Interviewer: A phenylalanine sits on a strand beside the helices of this site. It belongs to our target, a type II toxin-antitoxin system RelE/ParE family toxin from Hyphomicrobium sp.

The target sequence is: MRIEFAAAAERELDEVVSYFEARRPGLGLAFAAEVASAVARIEQYPNARQSLSGGTRRCLLRKFEYGLVYQVRGDVATVYAVMHLRRRPTYWRSRLDTK

The starting binder, a nanobody, is: EVQLVESGGGLVQAGGSLRLSCVASGITSGLDLLAWYRQPPGNERDWVATIYRRVKFYADSVKGRFTVSRDNAKNTLYLQMNSLEPEDTATYYCWDHTGQIWGQGTLVTVSS

The two are predicted to dock like this:
């Protein structure tokens, strides 16, 4: 199983890491580490979670109020969002329409 | 199971540049979140820079002067250090988060 990030998700990751690092040195690194841990769980168990809508799934981070929104197609899981859980749950949906 | 070997350290004059390399013996799927740290003489190990996928983050003290990058085909992490200052003098270490492995370090000395 190969994990890819859509460009919008990479921008969100960068923005969130920068936000946390600005609040406290090392906190952005802690966020990045939690994202890497979630990616490893998706890679290990890509279909364990129920599909939400549009064939998407969400993997929650343990220490931050964020989740990774992803879709599995073949041997690739694509992360479409690094989502704050208080945002509208579907704000990322248009990203599925761009290849 | 992953081993990390740093190189490229040495003596450089203030204002100069140096590029550090960290070669990993391991597979790409095991090398995901990689970082540079440094330990100034007599001090604690401080975070310098991190790369995760294409996203890069830096400590405030090195922003604009240092650039982290990686070459997945060579399993190599780089640190390009520009506009070096005496305060950058340290042993530089690479770190693999997934494997929880440190390299042996490479000494950088910046003379005034």

How do they meet?

Designer: Every structure and outcome here is computed, and none is measured. Numbering runs sequentially along each chain, without an antibody scheme.

The binder's CDR2 loop supplies most contacts. Its Tyr52 rests against target Leu13, Val35 and Ala36, its Arg53 reaches that phenylalanine, Phe5, and its Arg54 pairs with target Glu10. Binder Thr50, Val55 and Phe57 extend the loop's footprint along the helices, joined by Leu33 in CDR1, Trp47 in the framework and His97 in CDR3. Each trial makes substitutions in the running best, initially this nanobody.

Interviewer: What happens with L33A/Y52W?

Designer: The pair is predicted to destabilize the complex greatly. Binder Leu33 normally covers target Ala32, Ala33 and Ala36. Shortening it while enlarging the ring at 52 may spoil the fit against that helix, but the variant has no reliable placement from which to read new contacts.

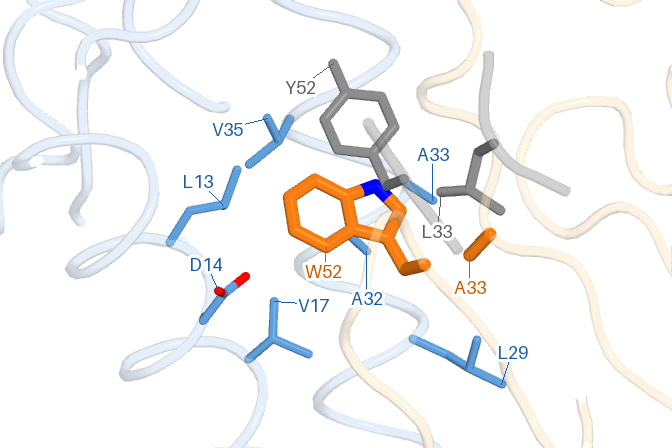
L33A/Y52W near target Leu13, Ala32, Ala33 and Val35, with old side chains gray, new ones orange and target residues blue. Only one of the repeated predictions is pictured each time, with dashes for its possible hydrogen bonds; a bond that most other predictions lack is treated as absent in the text.

Interviewer: And S29T/Y52K?

Designer: The modelled interface deteriorates sharply, and the binder's position becomes uncertain. Its Ser29, in CDR1, has no steady contact to lose. Lysine at 52 would bring a charge to nonpolar target Leu13, Val35 and Ala36, a plausible cause that this trial does not isolate.

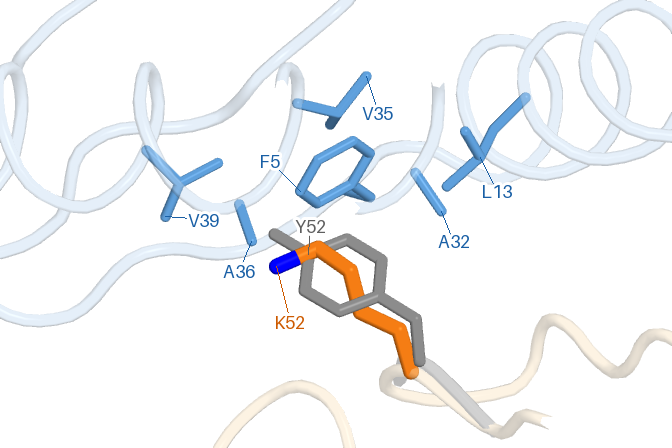
Y52K laid onto the earlier pose, near target Leu13, Val35 and Ala36.

Interviewer: How does Y52E/R53H fare?

Designer: It is predicted to destabilize the complex severely. No dependable arrangement emerges. Burying glutamate in the tyrosine's place is probably costly, and histidine may not reproduce binder Arg53's hydrogen bond to the backbone of target Ile3.

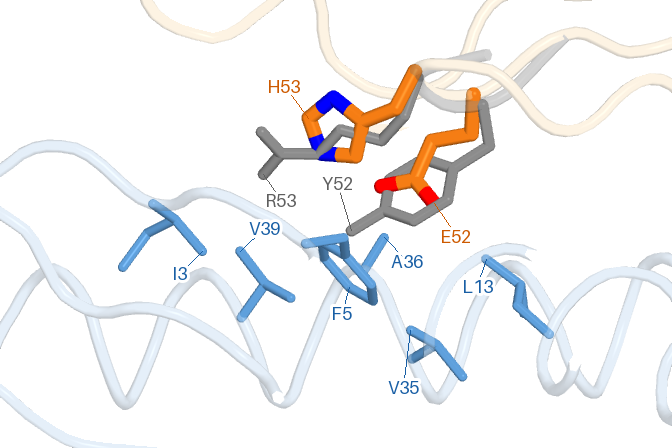
Y52E/R53H laid onto the earlier pose, near target Ile3, Phe5 and Leu13.

Interviewer: What about Y52V/R54Y?

Designer: The modelled interface deteriorates greatly, leaving the new contacts unknown. Valine is hydrophobic but lacks the reach of an aromatic ring, while tyrosine at binder position 54 cannot keep the salt bridge to target Glu10. Either could matter.

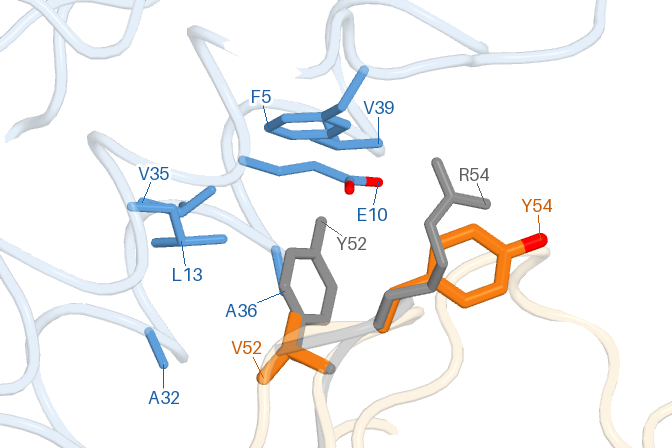
Y52V/R54Y laid onto the earlier pose, near target Glu10, Leu13 and Val35.

Interviewer: What does L33G/V55L do?

Designer: It is predicted to destabilize the complex. The binder sits differently: its Gly33 only grazes target Leu29, giving up leucine's alanine patch, and its residue 55 moves from target Leu13 and Asp14 to Val35 and Ala36. Removing the side chain at 33 may take away a support for the original orientation.

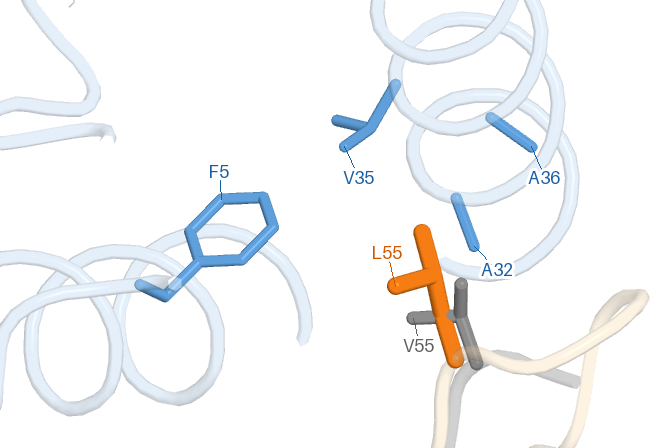
V55L near target Val35 and Ala36, with the old binder laid onto the new pose.

Interviewer: And Y52P/F57Y?

Designer: The modelled interface deteriorates badly, with no trustworthy placement. Proline removes the aromatic ring at 52 and constrains the CDR2 backbone. Binder Phe57, which lies against target Val17 and Ala32, gains only a hydroxyl, but its share in the result is unknown.

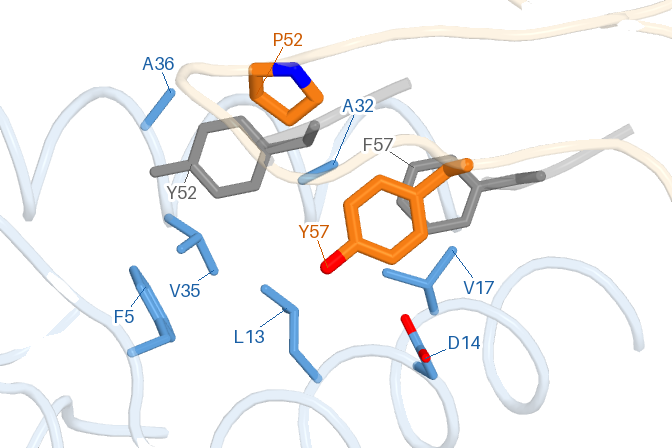
Y52P/F57Y near target Leu13, Val17, Ala32 and Val35.

Interviewer: What comes of L33F/Y52W?

Designer: This pair is predicted to destabilize the complex. Binder Phe33 keeps the alanine patch and adds target Leu29, while Trp52 gains target Phe5 and Val39 but leaves Leu13. Binder Val55 also loses Leu13, and Arg53 exchanges target Phe5 for a salt bridge with Glu43. Those losses may outweigh the gains, although binder Phe57 now reaches Leu13. The setback is smaller than with L33A/Y52W, so alongside Trp52, phenylalanine appears to suit position 33 better than alanine.

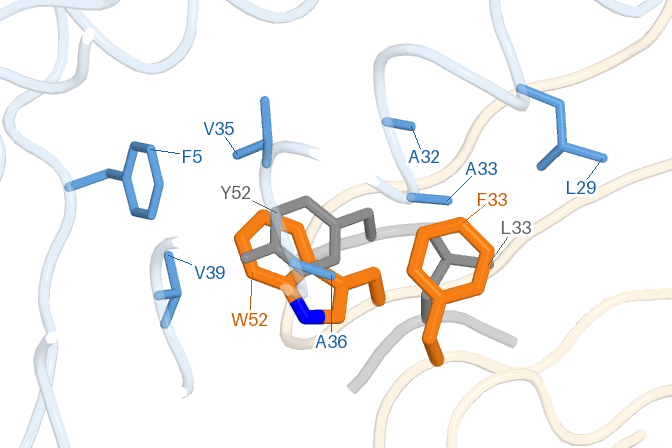
L33F/Y52W near target Phe5, Leu29, Ala36 and Val39.

Interviewer: How about T50F/R53K?

Designer: The modelled interface deteriorates steeply, and the variant cannot be placed with confidence. Binder Thr50 already touches target Leu29, so phenylalanine may crowd that spot. Lysine preserves Arg53's charge but lacks the flat guanidinium group that may suit the target's strand.

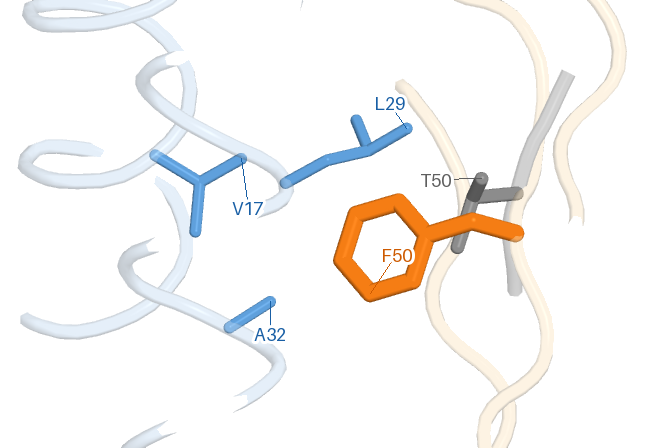
T50F near target Val17, Leu29 and Ala32.

Interviewer: And Y52D/R53L?

Designer: These substitutions are predicted to destabilize the complex strongly. No clear binding mode remains. Leucine's side chain cannot hydrogen-bond to target Ile3, and although it might suit Phe5, aspartate would put a short, charged group where binder Tyr52 meets a hydrophobic surface.

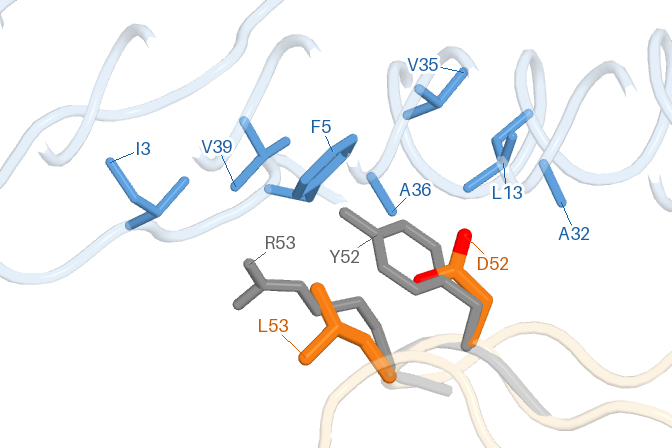
Y52D/R53L laid onto the earlier pose, near target Ile3, Phe5 and Val35.

Interviewer: What follows from Y52N/F57D?

Designer: The modelled interface deteriorates severely, and the docking is unresolved. Both binder rings give way to small polar groups, which would probably cover target Leu13, Val17 and Val35 poorly.

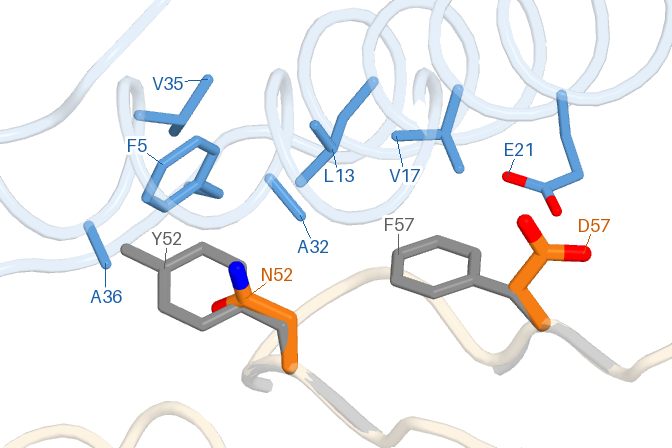
Y52N/F57D laid onto the earlier pose, near target Leu13, Val17 and Val35.

Interviewer: What about S29Y/T50Q?

Designer: It is predicted to destabilize the complex greatly. Glutamine is longer than threonine and may fit poorly beside target Leu29, while tyrosine adds bulk at a binder position with no regular partner. Without a credible pose, contacts cannot settle the cause.

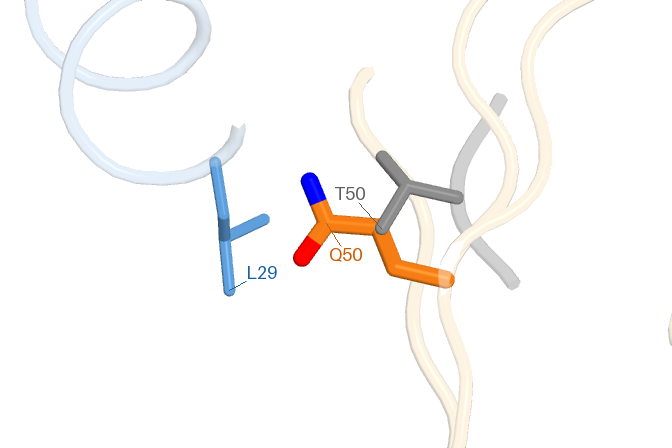
T50Q beside target Leu29.

Interviewer: How does L33P/V55L turn out?

Designer: The modelled interface deteriorates. Binder Pro33 keeps target Ala32 and Ala33 but loses Ala36, and Leu55 trades target Leu13 for Val17. The binder shifts: its Leu31 reaches target Val39, its Trp47 leaves Glu21, and its Tyr52 slides from Val35 and Ala36 to Val17 and Ala32. That displacement may be the cost. The starting design remains the running best.

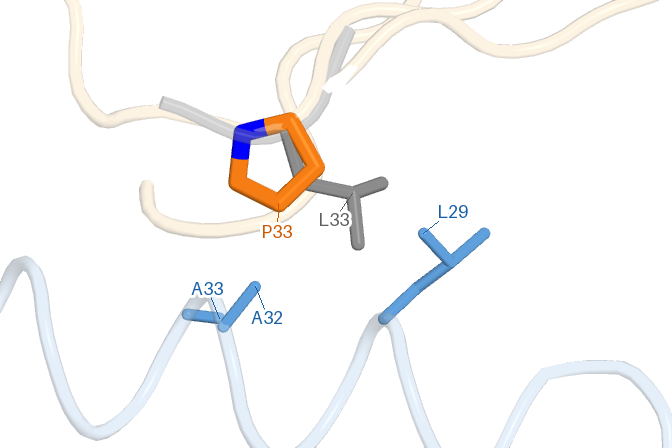
L33P near target Leu29, Ala32 and Ala33, with the old binder laid onto the new pose.

Interviewer: And L31A/R53F?

Designer: The pair is predicted to stabilize the complex, and both substitutions enter the running best. Binder Phe53 gives up arginine's backbone hydrogen bond and lies against target Ile3 and Phe5. In CDR1, Ala31 also meets Ile3, where leucine had no steady contact, though binder Leu33 loses target Ala33. Nonpolar cover seems to suit this strand, but neither substitution can take the credit alone.

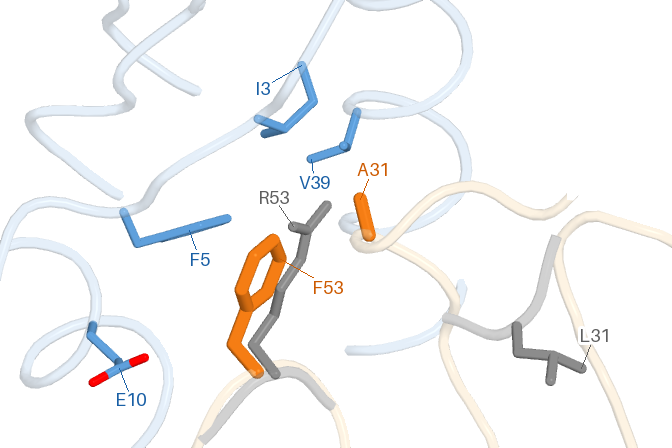
L31A/R53F near target Ile3, Phe5 and Val39.

Interviewer: What does Y52M/H97F do?

Designer: The modelled interface deteriorates. Binder Met52 keeps tyrosine's partners and adds target Ala32. In the running best, binder His97 hydrogen-bonds to target Ser37 and the Ala33 backbone, whereas phenylalanine merely leans on Ala33. Binder Thr50 and Phe57 also lose target Leu29. The missing hydrogen bonds or methionine's flexibility could be responsible.

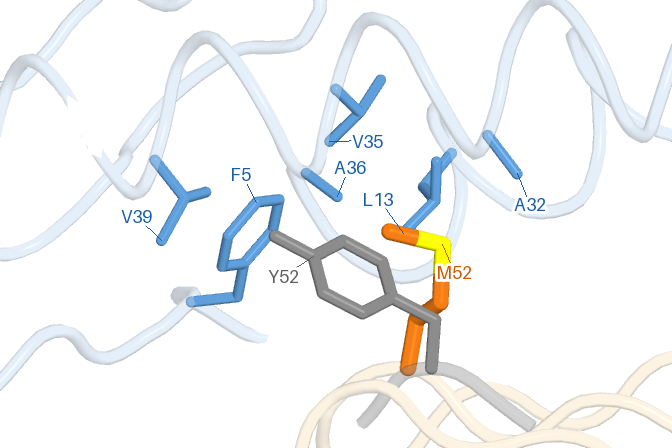
Y52M near target Leu13, Ala32, Val35 and Ala36.

Interviewer: How about L33I/F53W?

Designer: It is predicted to destabilize the complex strongly. Binder Trp53 adds target Glu4 and Leu13 to phenylalanine's contacts, while Ile33 exchanges target Ala32 for Ala33. Elsewhere, binder Trp47 loses target Leu29, and His97 no longer rests against target Ala33. A larger ring or a differently branched side chain may disturb the seating of the wider surface.

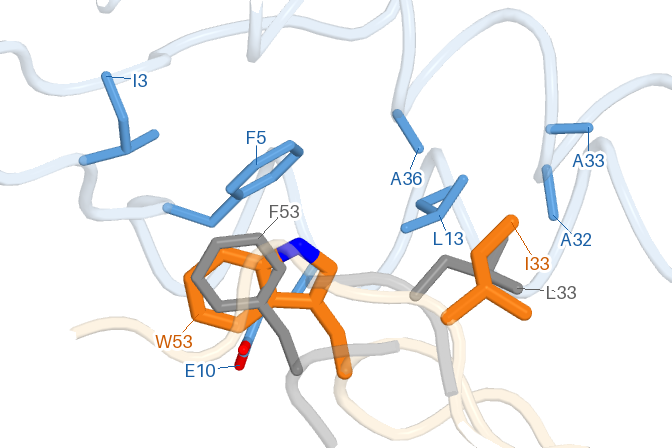
L33I/F53W near target Ile3, Phe5, Ala33 and Ala36.

Interviewer: What happens with Y52F/F57W?

Designer: The modelled interface improves, and both substitutions are carried forward. Binder Phe52 keeps target Leu13, Val35 and Ala36 and adds Phe5 and Val39, perhaps fitting better without a hydroxyl. Binder Trp57 retains target Val17 and Ala32, trades Gly28 and Leu29 for Leu13, and hydrogen-bonds to Asp14, which a phenylalanine side chain cannot do. Binder Phe53 gains target Val39, while Thr50 loses target Leu29 and Val55 loses target Leu13. Either substitution may drive the gain.

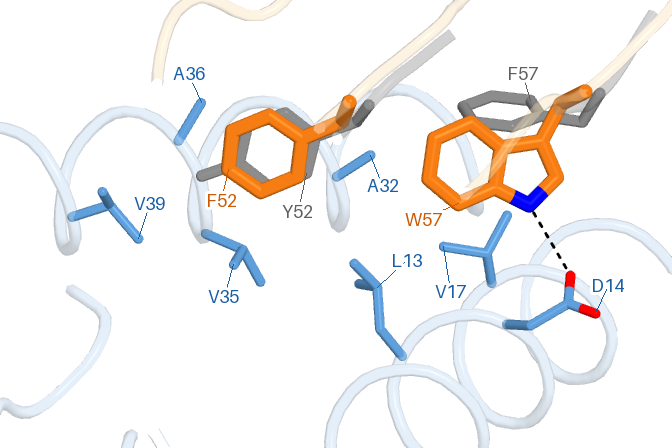
Y52F/F57W near target Leu13, Asp14, Val17 and Val39.

Interviewer: And L33M/F52G?

Designer: They are predicted to destabilize the complex severely. The binder finds no convincing position. Glycine would empty the space its Phe52 fills between the target's strand and helices, and methionine puts a more flexible chain over target Ala32 and Ala36.

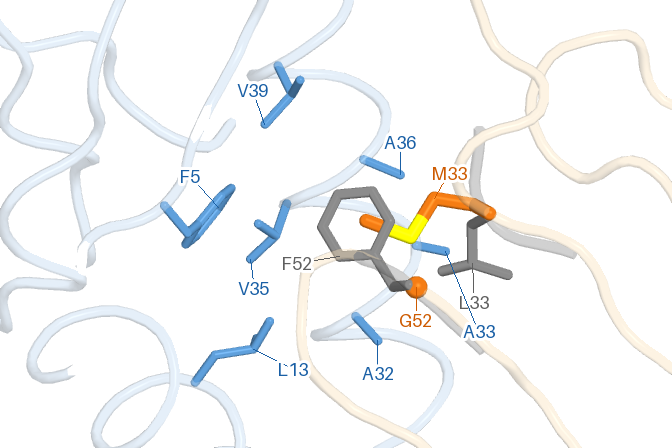
L33M/F52G laid onto the earlier pose, near target Phe5, Leu13, Ala32 and Ala36.

Interviewer: What comes of V55N/H97D?

Designer: This pair is predicted to stabilize the complex and joins the running best. Where binder Val55 touched target Glu10 and Asp14, Asn55 hydrogen-bonds to the Glu10 backbone and contacts Leu13. An amide may suit that polar edge better. Binder Ser29 also gains a hydrogen bond to target Glu43. Binder Asp97 loses histidine's hydrogen bonds and just brushes target Ala33, so its contacts do not explain the improvement.

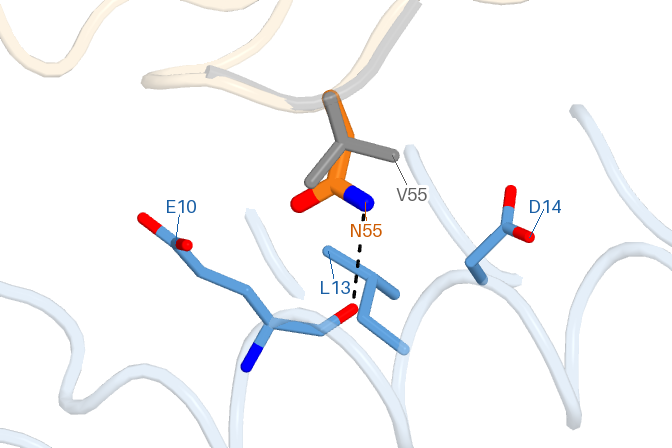
V55N near target Glu10, Leu13 and Asp14.

Interviewer: How does F52I/F53Y fare?

Designer: The modelled interface deteriorates greatly. Binder Ile52 touches only target Ala32, abandoning phenylalanine's hydrophobic cluster. Binder Tyr53 keeps target Phe5 but moves from Ile3 and Val39 to Glu4 and Glu10. The hydrogen bonds from binder Ser29 and Trp57 disappear, and its Asp32 approaches the like-charged target Glu43. Poorer filling of the centre and charge repulsion may both contribute.

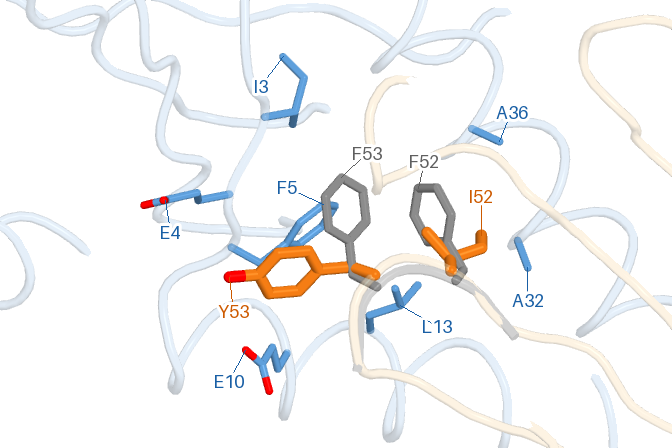
F52I/F53Y near target Glu4, Phe5, Glu10 and Ala32.

Interviewer: Which design is best overall?

Designer: The one carrying L31A/Y52F/R53F/V55N/F57W/H97D. Together these are predicted to stabilize the complex greatly relative to the start, and the interface is modelled with confidence.

Its sequence is: EVQLVESGGGLVQAGGSLRLSCVASGITSGADLLAWYRQPPGNERDWVATIFFRNKWYADSVKGRFTVSRDNAKNTLYLQMNSLEPEDTATYYCWDDTGQIWGQGTLVTVSS

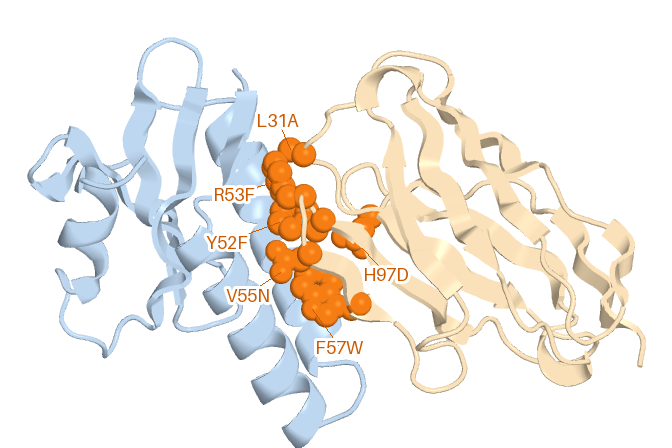
The whole final complex, with the target pale blue, the binder pale orange and side chains that differ from the start as orange spheres.

Interviewer: What does this target want from a binder?

Designer: The predictions favor an aromatic CDR2 over the target's hydrophobic centre. Binder Phe52 sits among target Phe5, Leu13, Val35, Ala36 and Val39, and binder Phe53 covers Ile3, Phe5 and Val39. Binder Trp57 spans target Leu13, Val17 and Ala32 while bonding to Asp14. In support, binder Leu33 covers target Ala32 and Ala36, and Trp47 meets target Leu29.

At the acidic rim, they favor polar partners: binder Arg54 for a salt bridge with target Glu10, Asn55 for that residue's backbone, and Ser29 for target Glu43.

They disfavor charged or nonaromatic residues at binder position 52, tryptophan at 52 or 53, larger residues at 50, and replacing Leu33. Because substitutions come in pairs, these preferences are inferences. Across the trials, the predictions favor rings that fill the site while leaving the rest of the binder well seated.